Engineer: How does a small helical binder grip a surface where nonpolar patches lie among charged side chains? That is the problem at this largely helical site on a DNA ligase from Enterobacteriaceae.

The target sequence is MSIELSSTQNTYGLLNSGTPYSACWRFFEPRGVHIDQLGEYTLKQLVEKMYVQKPLDMFSMNAGKLTGLKQFGPRQAMNICKGIERAKNVRLGPLLFACGIYGVEEEEAWLLAEKFKSLEALYGASVDSLLSLGFLNESVAVNAYNFFRHPANVLALTELQEKAGLEISNVEI

The starting minibinder is MKISERMRKALKRLRLIFARFFPGEIRERLERFFDEVERNGDFTDEEVWEELRRLAEEDEEERRRR

This is the structural model for those sequences.
Amino acid sequence: MSIELSSTQNTYGLLNSGTPYSACWRFFEPRGVHIDQLGEYTLKQLVEKMYVQKPLDMFSMNAGKLTGLKQFGPRQAMNICKGIERAKNVRLGPLLFACGIYGVEEEEAWLLAEKFKSLEALYGASVDSLLSLGFLNESVAVNAYNFFRHPANVLALTELQEKAGLEISNVEI
Amino acid sequence: MKISERMRKALKRLRLIFARFFPGEIRERLERFFDEVERNGDFTDEEVWEELRRLAEEDEEERRRR
Repeated sequence: MSIELSSTQNTYGLLNSGTPYSACWRFFEPRGVHIDQLGEYTLKQLVEKMYVQKPLDMFSMNAGKLTGLKQFGPRQAMNICKGIERAKNVRLGPLLFACGIYGVEEEEAWLLAEKFKSLEALYGASVDSLLSLGFLNESVAVNAYNFFRHPANVLALTELQEKAGLEISNVEI
Repeated sequence: MKISERMRKALKRLRLIFARFFPGEIRERLERFFDEVERNGDFTDEEVWEELRRLAEEDEEERRRR
């Protein structure tokens, strides 16, 4: 039963907590790939009804599923669907925060985005290159390294980009 | 045939990423699967994503023992 550390495979690289709800909330809350109008109560209902078990599932959401929730009207459903569409355009920093890499909080995520500029650069990053930035301790640098060198995470991020239409914008000043 | 243009783009992207950053057995398994999808028109986009996920999960389980 300790083996429900099995959640490691279901939430691998997002958060250590391992619940679908907590992983998805980390992904979609204001500091991450934020979906406007999506509150914790609504997300909890979606998870409880098995409509959402991972972030990708949110991007296949439609108004029909949303209006089937208790206390959830057509206007709310439309607003969340619009929020989902807007969330598909995300900056790299918030996306890295959304990944739930242990020890990579909002500031670390934005700094990583600033220094590496793309997911591809992060896929190729060494532990030493992450450490040399000066803002990650060794354990956090290893966590980031392992996240980006895990084939399942590469596939998940690619699926978000190519199947769900997630577009990562570069930071421009 | 059944795979979309977006799936073709995804496969091309994945092939490049895994060739560059993931040498070894996972790359070889994925390349064999990519080739099979190109030769065999019976796959749908969903079937391709399901198999990709399965291959990656199997690879992680094998790597943990080594």

Analyst: It has to cover the nonpolar parts without stranding charges away from water. Every structure and binding effect here is a computed prediction, not a measurement.

Engineer: In the binder's first helix, F18 rests against target P151 and V154. What does F18→Y do?

Analyst: It is predicted to weaken binding. Tyrosine keeps both contacts and hydrogen-bonds to the P151 backbone, but that may not repay the cost of taking its hydroxyl out of water.

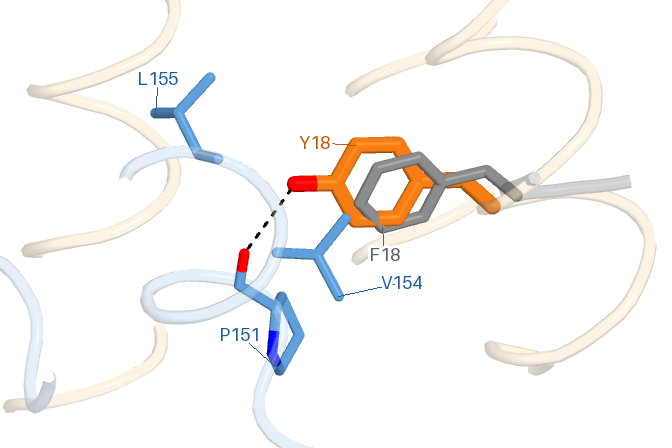
F18→Y beside target P151, V154 and L155, with the old side chain gray, the new one orange and target residues blue. Throughout, dashed lines are the polar contacts of just the one model drawn; the text goes by what most predictions agree on, which may be fewer bonds.

Engineer: What about R6→N + R13→M + I17→Y + E60→A? Binder R6 hydrogen-bonds to the backbone of target E162, and R13 salt-bridges that glutamate. I17 meets target Y123 and V154, while E60 hydrogen-bonds to target H150.

Analyst: Predicted affinity falls sharply. M13 reaches target T158 and Y17 bonds to the target's F148 backbone, but all three original polar links disappear. Their loss may contribute, though no replacement is isolated.

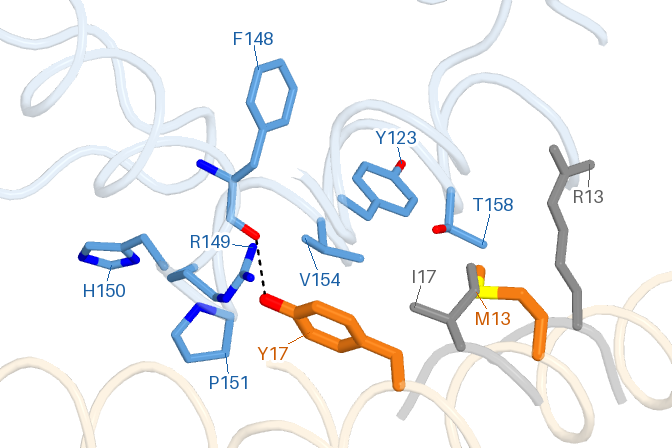
I17→Y and R13→M with target Y123, F148, V154 and T158.

Engineer: And R6→E + L16→G + F22→L + N40→D? Besides R6's backbone bond, this affects loop residue F22, which covers target R149, P151 and V154. L16 and N40 make no lasting contact.

Analyst: This mutant is predicted to be deleterious. L22 retains only P151, and E6 hardly reaches target E162. Reduced coverage could matter, as could a helix-loosening glycine.

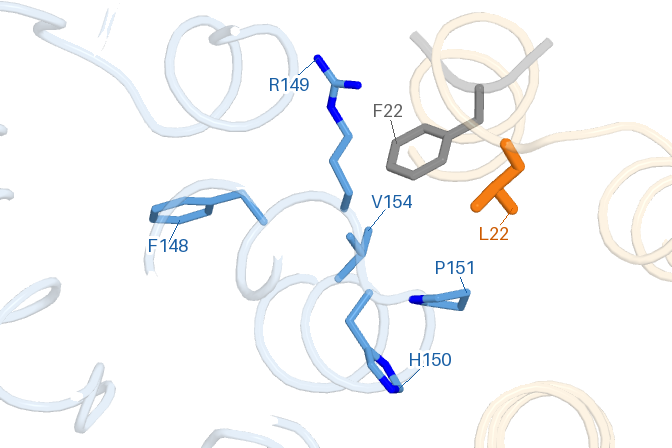
F22→L near target R149, P151 and V154.

Engineer: Consider R13→N + W49→N + E60→Y + R64→H. In the binder's third helix, W49 lies across target T158 and E159, and R64 is free. R13 and E60 bond to target E162 and H150.

Analyst: Binding is predicted to weaken greatly, and the binder shifts. N13 hydrogen-bonds to E162, but N49 and Y60 only graze the target. Losing the broad tryptophan ring is one plausible cause.

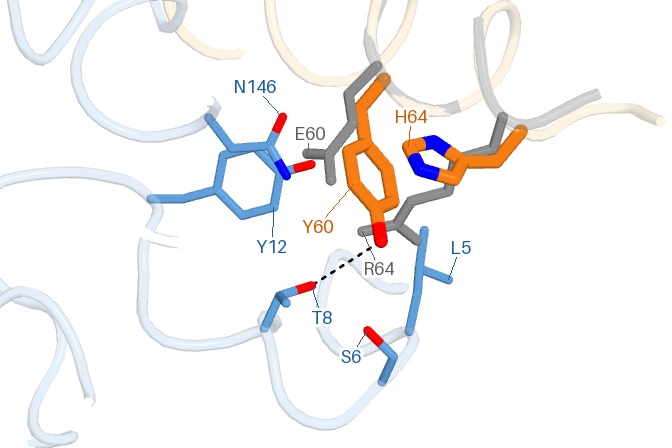
E60→Y and R64→H near target S6, T8 and N146, with the old binder overlaid on the new pose.

Engineer: What if E60→H alone replaces that partner of target H150?

Analyst: The prediction is neutral, so the working design stays the starting sequence. Histidine keeps a hydrogen bond to H150 and adds contact with target Y12, suggesting the negative charge is dispensable.

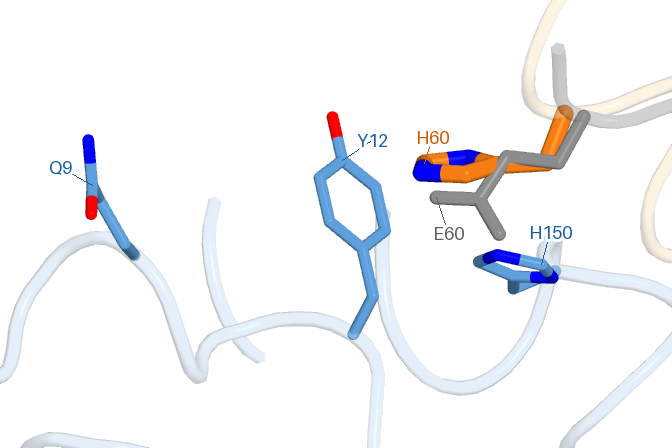
E60→H with target Y12 and H150.

Engineer: How about F18→A + F21→V + R53→Q + A56→R? F18 covers target P151 and V154. F21 meets target E120, Y123 and G124, and its backbone bonds to R149. R53 skims target L155, and A56 faces target P151 and A152.

Analyst: Predicted affinity drops steeply, with a shifted pose. R56 salt-bridges target E159, but A18 loses contact and V21 touches only R149. Removing two aromatic rings probably outweighs the new charge pair.

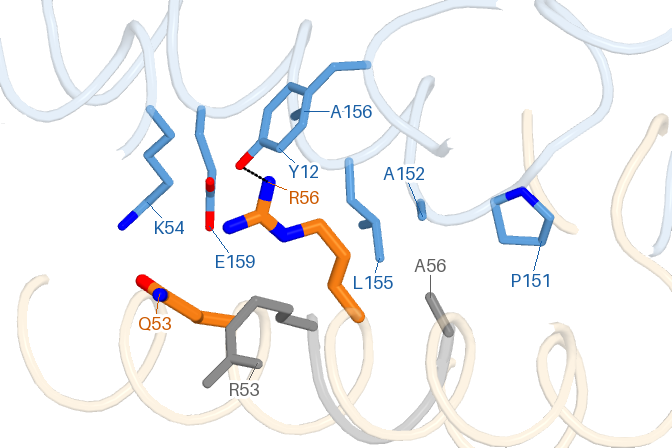
A56→R and R53→Q near target A152, L155 and E159.

Engineer: Take R6→H + I17→V + I26→V + E60→W. R6 and E60 bond to target E162 and H150, I17 meets Y123 and V154, and I26, in the binder's second helix, touches target P151.

Analyst: Predicted affinity is essentially unchanged, and none is kept. H6 and V26 scarcely reach the target, V17 keeps Y123, and W60 leans against H150. These positions seem tolerant, although gains and losses could cancel.

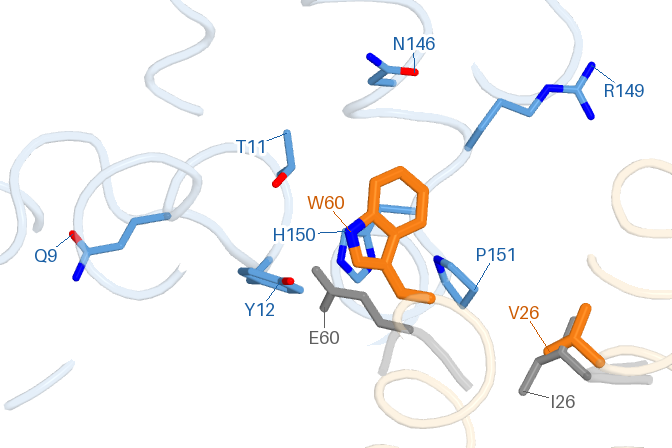
E60→W and I26→V near target H150 and P151.

Engineer: What does F21→M do by itself, replacing the ring beside target E120, Y123 and G124?

Analyst: It is predicted to weaken binding. Methionine moves to target R149, P151 and V154, the backbone bond to R149 vanishes, and binder I26 loses P151. In this setting, the new contacts apparently fail to compensate.

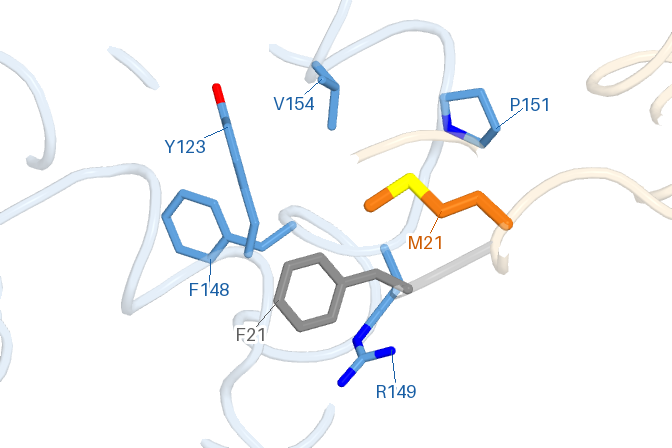
F21→M with target Y123, R149, P151 and V154, the old binder overlaid on the new pose.

Engineer: And W49→A, at the residue spanning target T158 and E159?

Analyst: That is predicted to be strongly deleterious. Alanine merely brushes target L155, the pose changes, and binder F22 loses target P151 and V154. The tryptophan likely both buries surface and holds the binder in register.

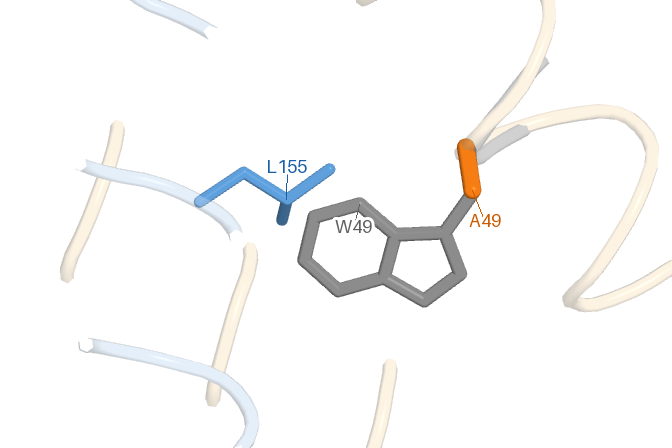
W49→A beside target L155, with the old binder overlaid on the new pose.

Engineer: Binder A10 sits against target E162. How does A10→F fare?

Analyst: Predicted affinity falls a long way. The ring adds target T158, but binder L14 loses that same residue, I17 loses V154, and F21 loses E120. Its bulk may prop the first helix away.

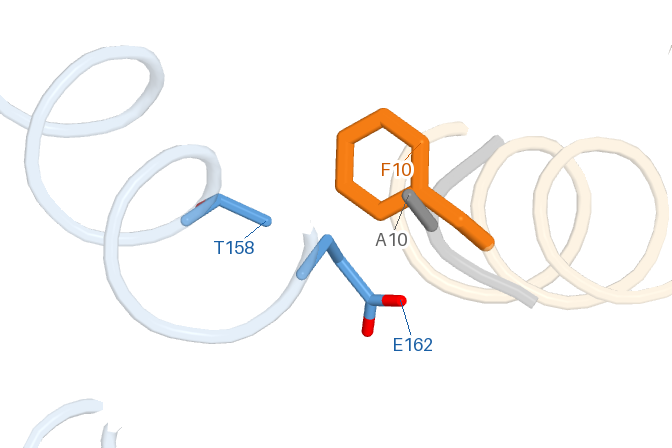
A10→F with target T158 and E162.

Engineer: What about E61→I, at a binder position without stable target contact?

Analyst: It is predicted to be neutral and is not adopted. Isoleucine also finds no partner, so its nonpolar surface presumably adds little.

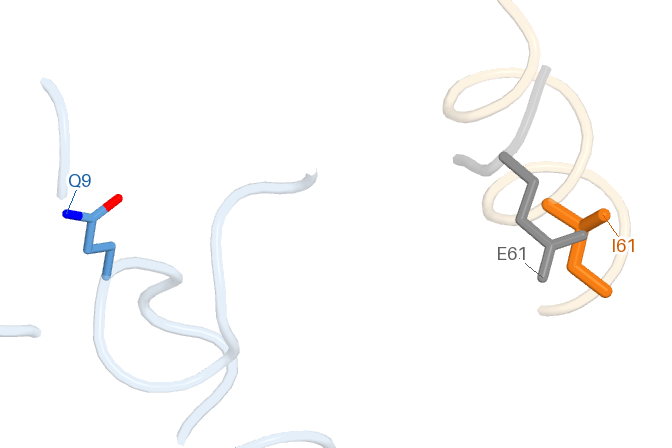
E61→I near target Q9.

Engineer: Consider F18→Q + E46→H + E60→R + E61→K. F18 covers target P151 and V154, E46 salt-bridges target K163, E60 bonds to H150, and E61 is free.

Analyst: Binding is predicted to weaken severely. Q18 and H46 disengage, while R60 stays against H150. Uncovering the nonpolar patch is a likely contributor, perhaps alongside the lost salt bridge.

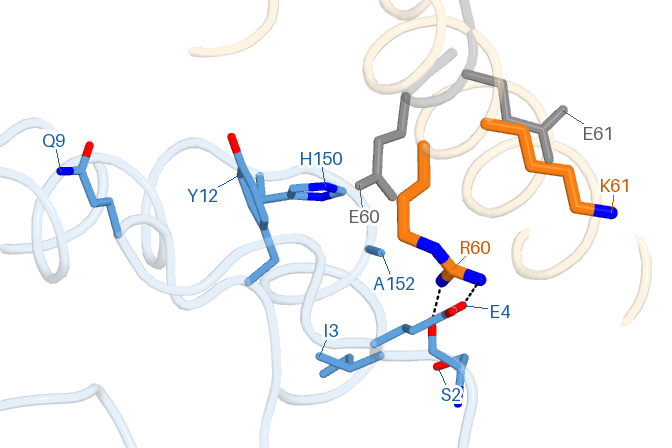
E60→R and E61→K near target Y12, H150 and A152.

Engineer: Binder A56 faces target P151 and A152. What happens with A56→V?

Analyst: It is predicted to strengthen binding, and this becomes the working design. Valine keeps both contacts and adds target L155, which binder W49 and R53 now also engage. Its extra methyl groups probably fill a nonpolar gap.

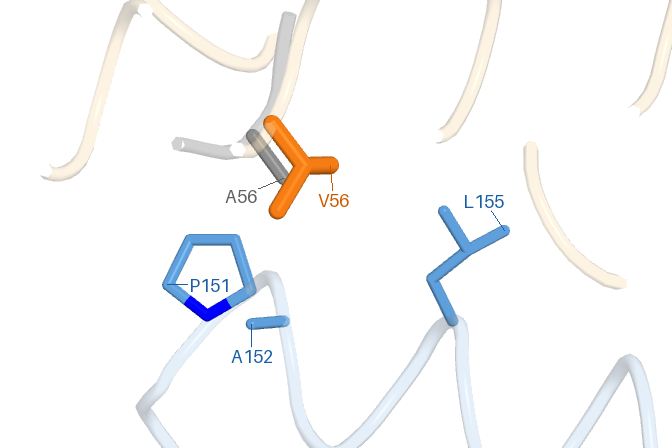
A56→V with target P151, A152 and L155.

Engineer: On that design, what about R15→H + F21→M + E25→P + R27→K? Only F21 contacts the target, now at Y123 and G124.

Analyst: Predicted affinity falls markedly. M21 touches target Y123 and R149, and the others remain unengaged. The contacts hardly explain so large a drop, though proline might disturb the binder's second helix.

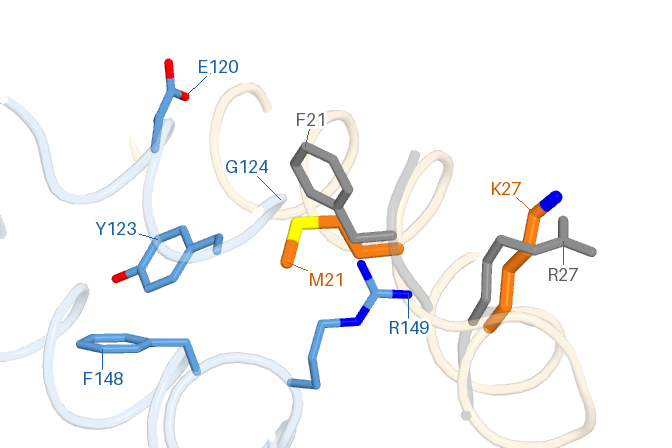
F21→M and R27→K near target Y123, G124 and R149.

Engineer: And A10→T + F21→M + F34→H + E60→K? A10 meets target E162, F21 meets Y123 and G124, E60 touches H150, and F34 has no target partner.

Analyst: Predicted affinity rises, and all four join V56 in the working design. M21 covers target R149, P151 and V154, K60 reaches A152, and binder R63 takes over H150. T10 makes only glancing contact, and H34 none. Since F21→M alone was unfavorable on the starting sequence, context may matter, and no single replacement earns the credit.

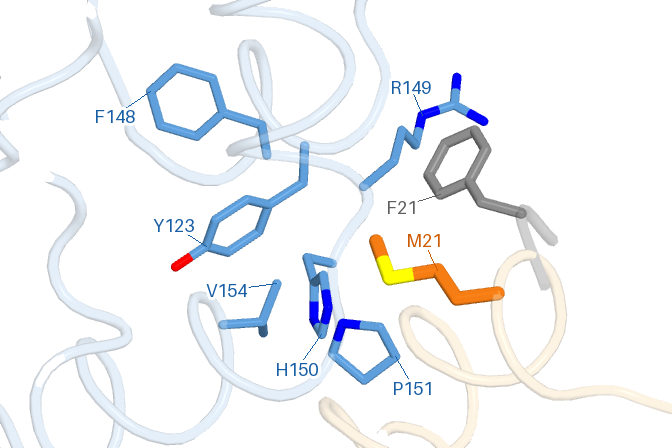
F21→M with target R149, P151 and V154, the old binder overlaid on the new pose.

Engineer: What about L14→R + R20→L + M21→Q + R64→D? L14 touches target T158, R20 lies near the similarly charged target R149, M21 covers R149, P151 and V154, and R64 is free.

Analyst: The combination is predicted to be highly deleterious. R14 salt-bridges target E120 and E162, Q21 bonds to the backbone at Y123 and F148, D64 bonds to Y12, and L20 leaves R149. Those polar bonds may not repay the cost of shedding water and losing nonpolar cover.

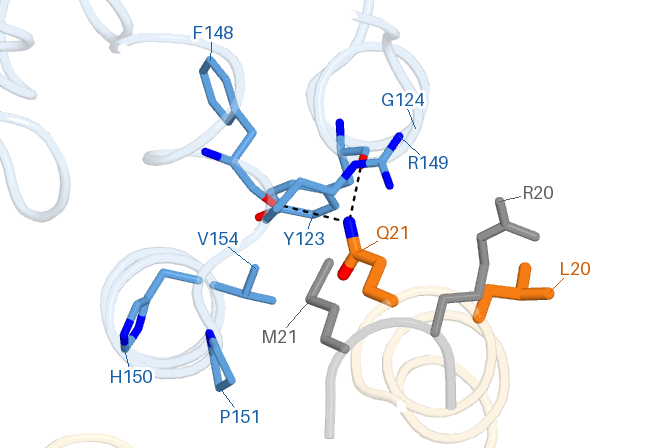
M21→Q and R20→L near target Y123, F148 and R149.

Engineer: Which design comes out best overall?

Analyst: The one carrying A10→T + F21→M + F34→H + A56→V + E60→K. It is predicted to bind far more strongly than the start, with a confidently modelled interface.

Its sequence is MKISERMRKTLKRLRLIFARMFPGEIRERLERFHDEVERNGDFTDEEVWEELRRLVEEDKEERRRR

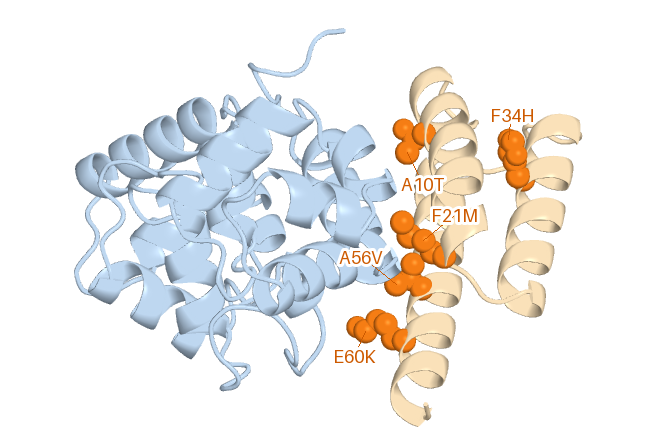
The final complex, with the target pale blue, the binder pale orange and side chains that differ from the start as orange spheres.

Engineer: So what does this target want from a binder?

Analyst: The predictions favor nonpolar cover over target P151, V154, L155 and T158. On the binder, that means phenylalanine at 18, a broad tryptophan at 49 and a compact valine at 56, supported by L14, I17, F22 and L52. Position 21 suits a hydrophobic side chain, with methionine favored only in combination.

Around that core, the best model pairs binder R6, R13, E46 and R53 with target E162, E120, K163 and E159, respectively, though none is tested alone. Position 60 accepts varied chemistry.

The predictions argue against a bulky ring at 10, shrinking 49, and polar groups at 18. They also disfavor combinations that trade nonpolar cover for extra hydrogen bonds or salt bridges.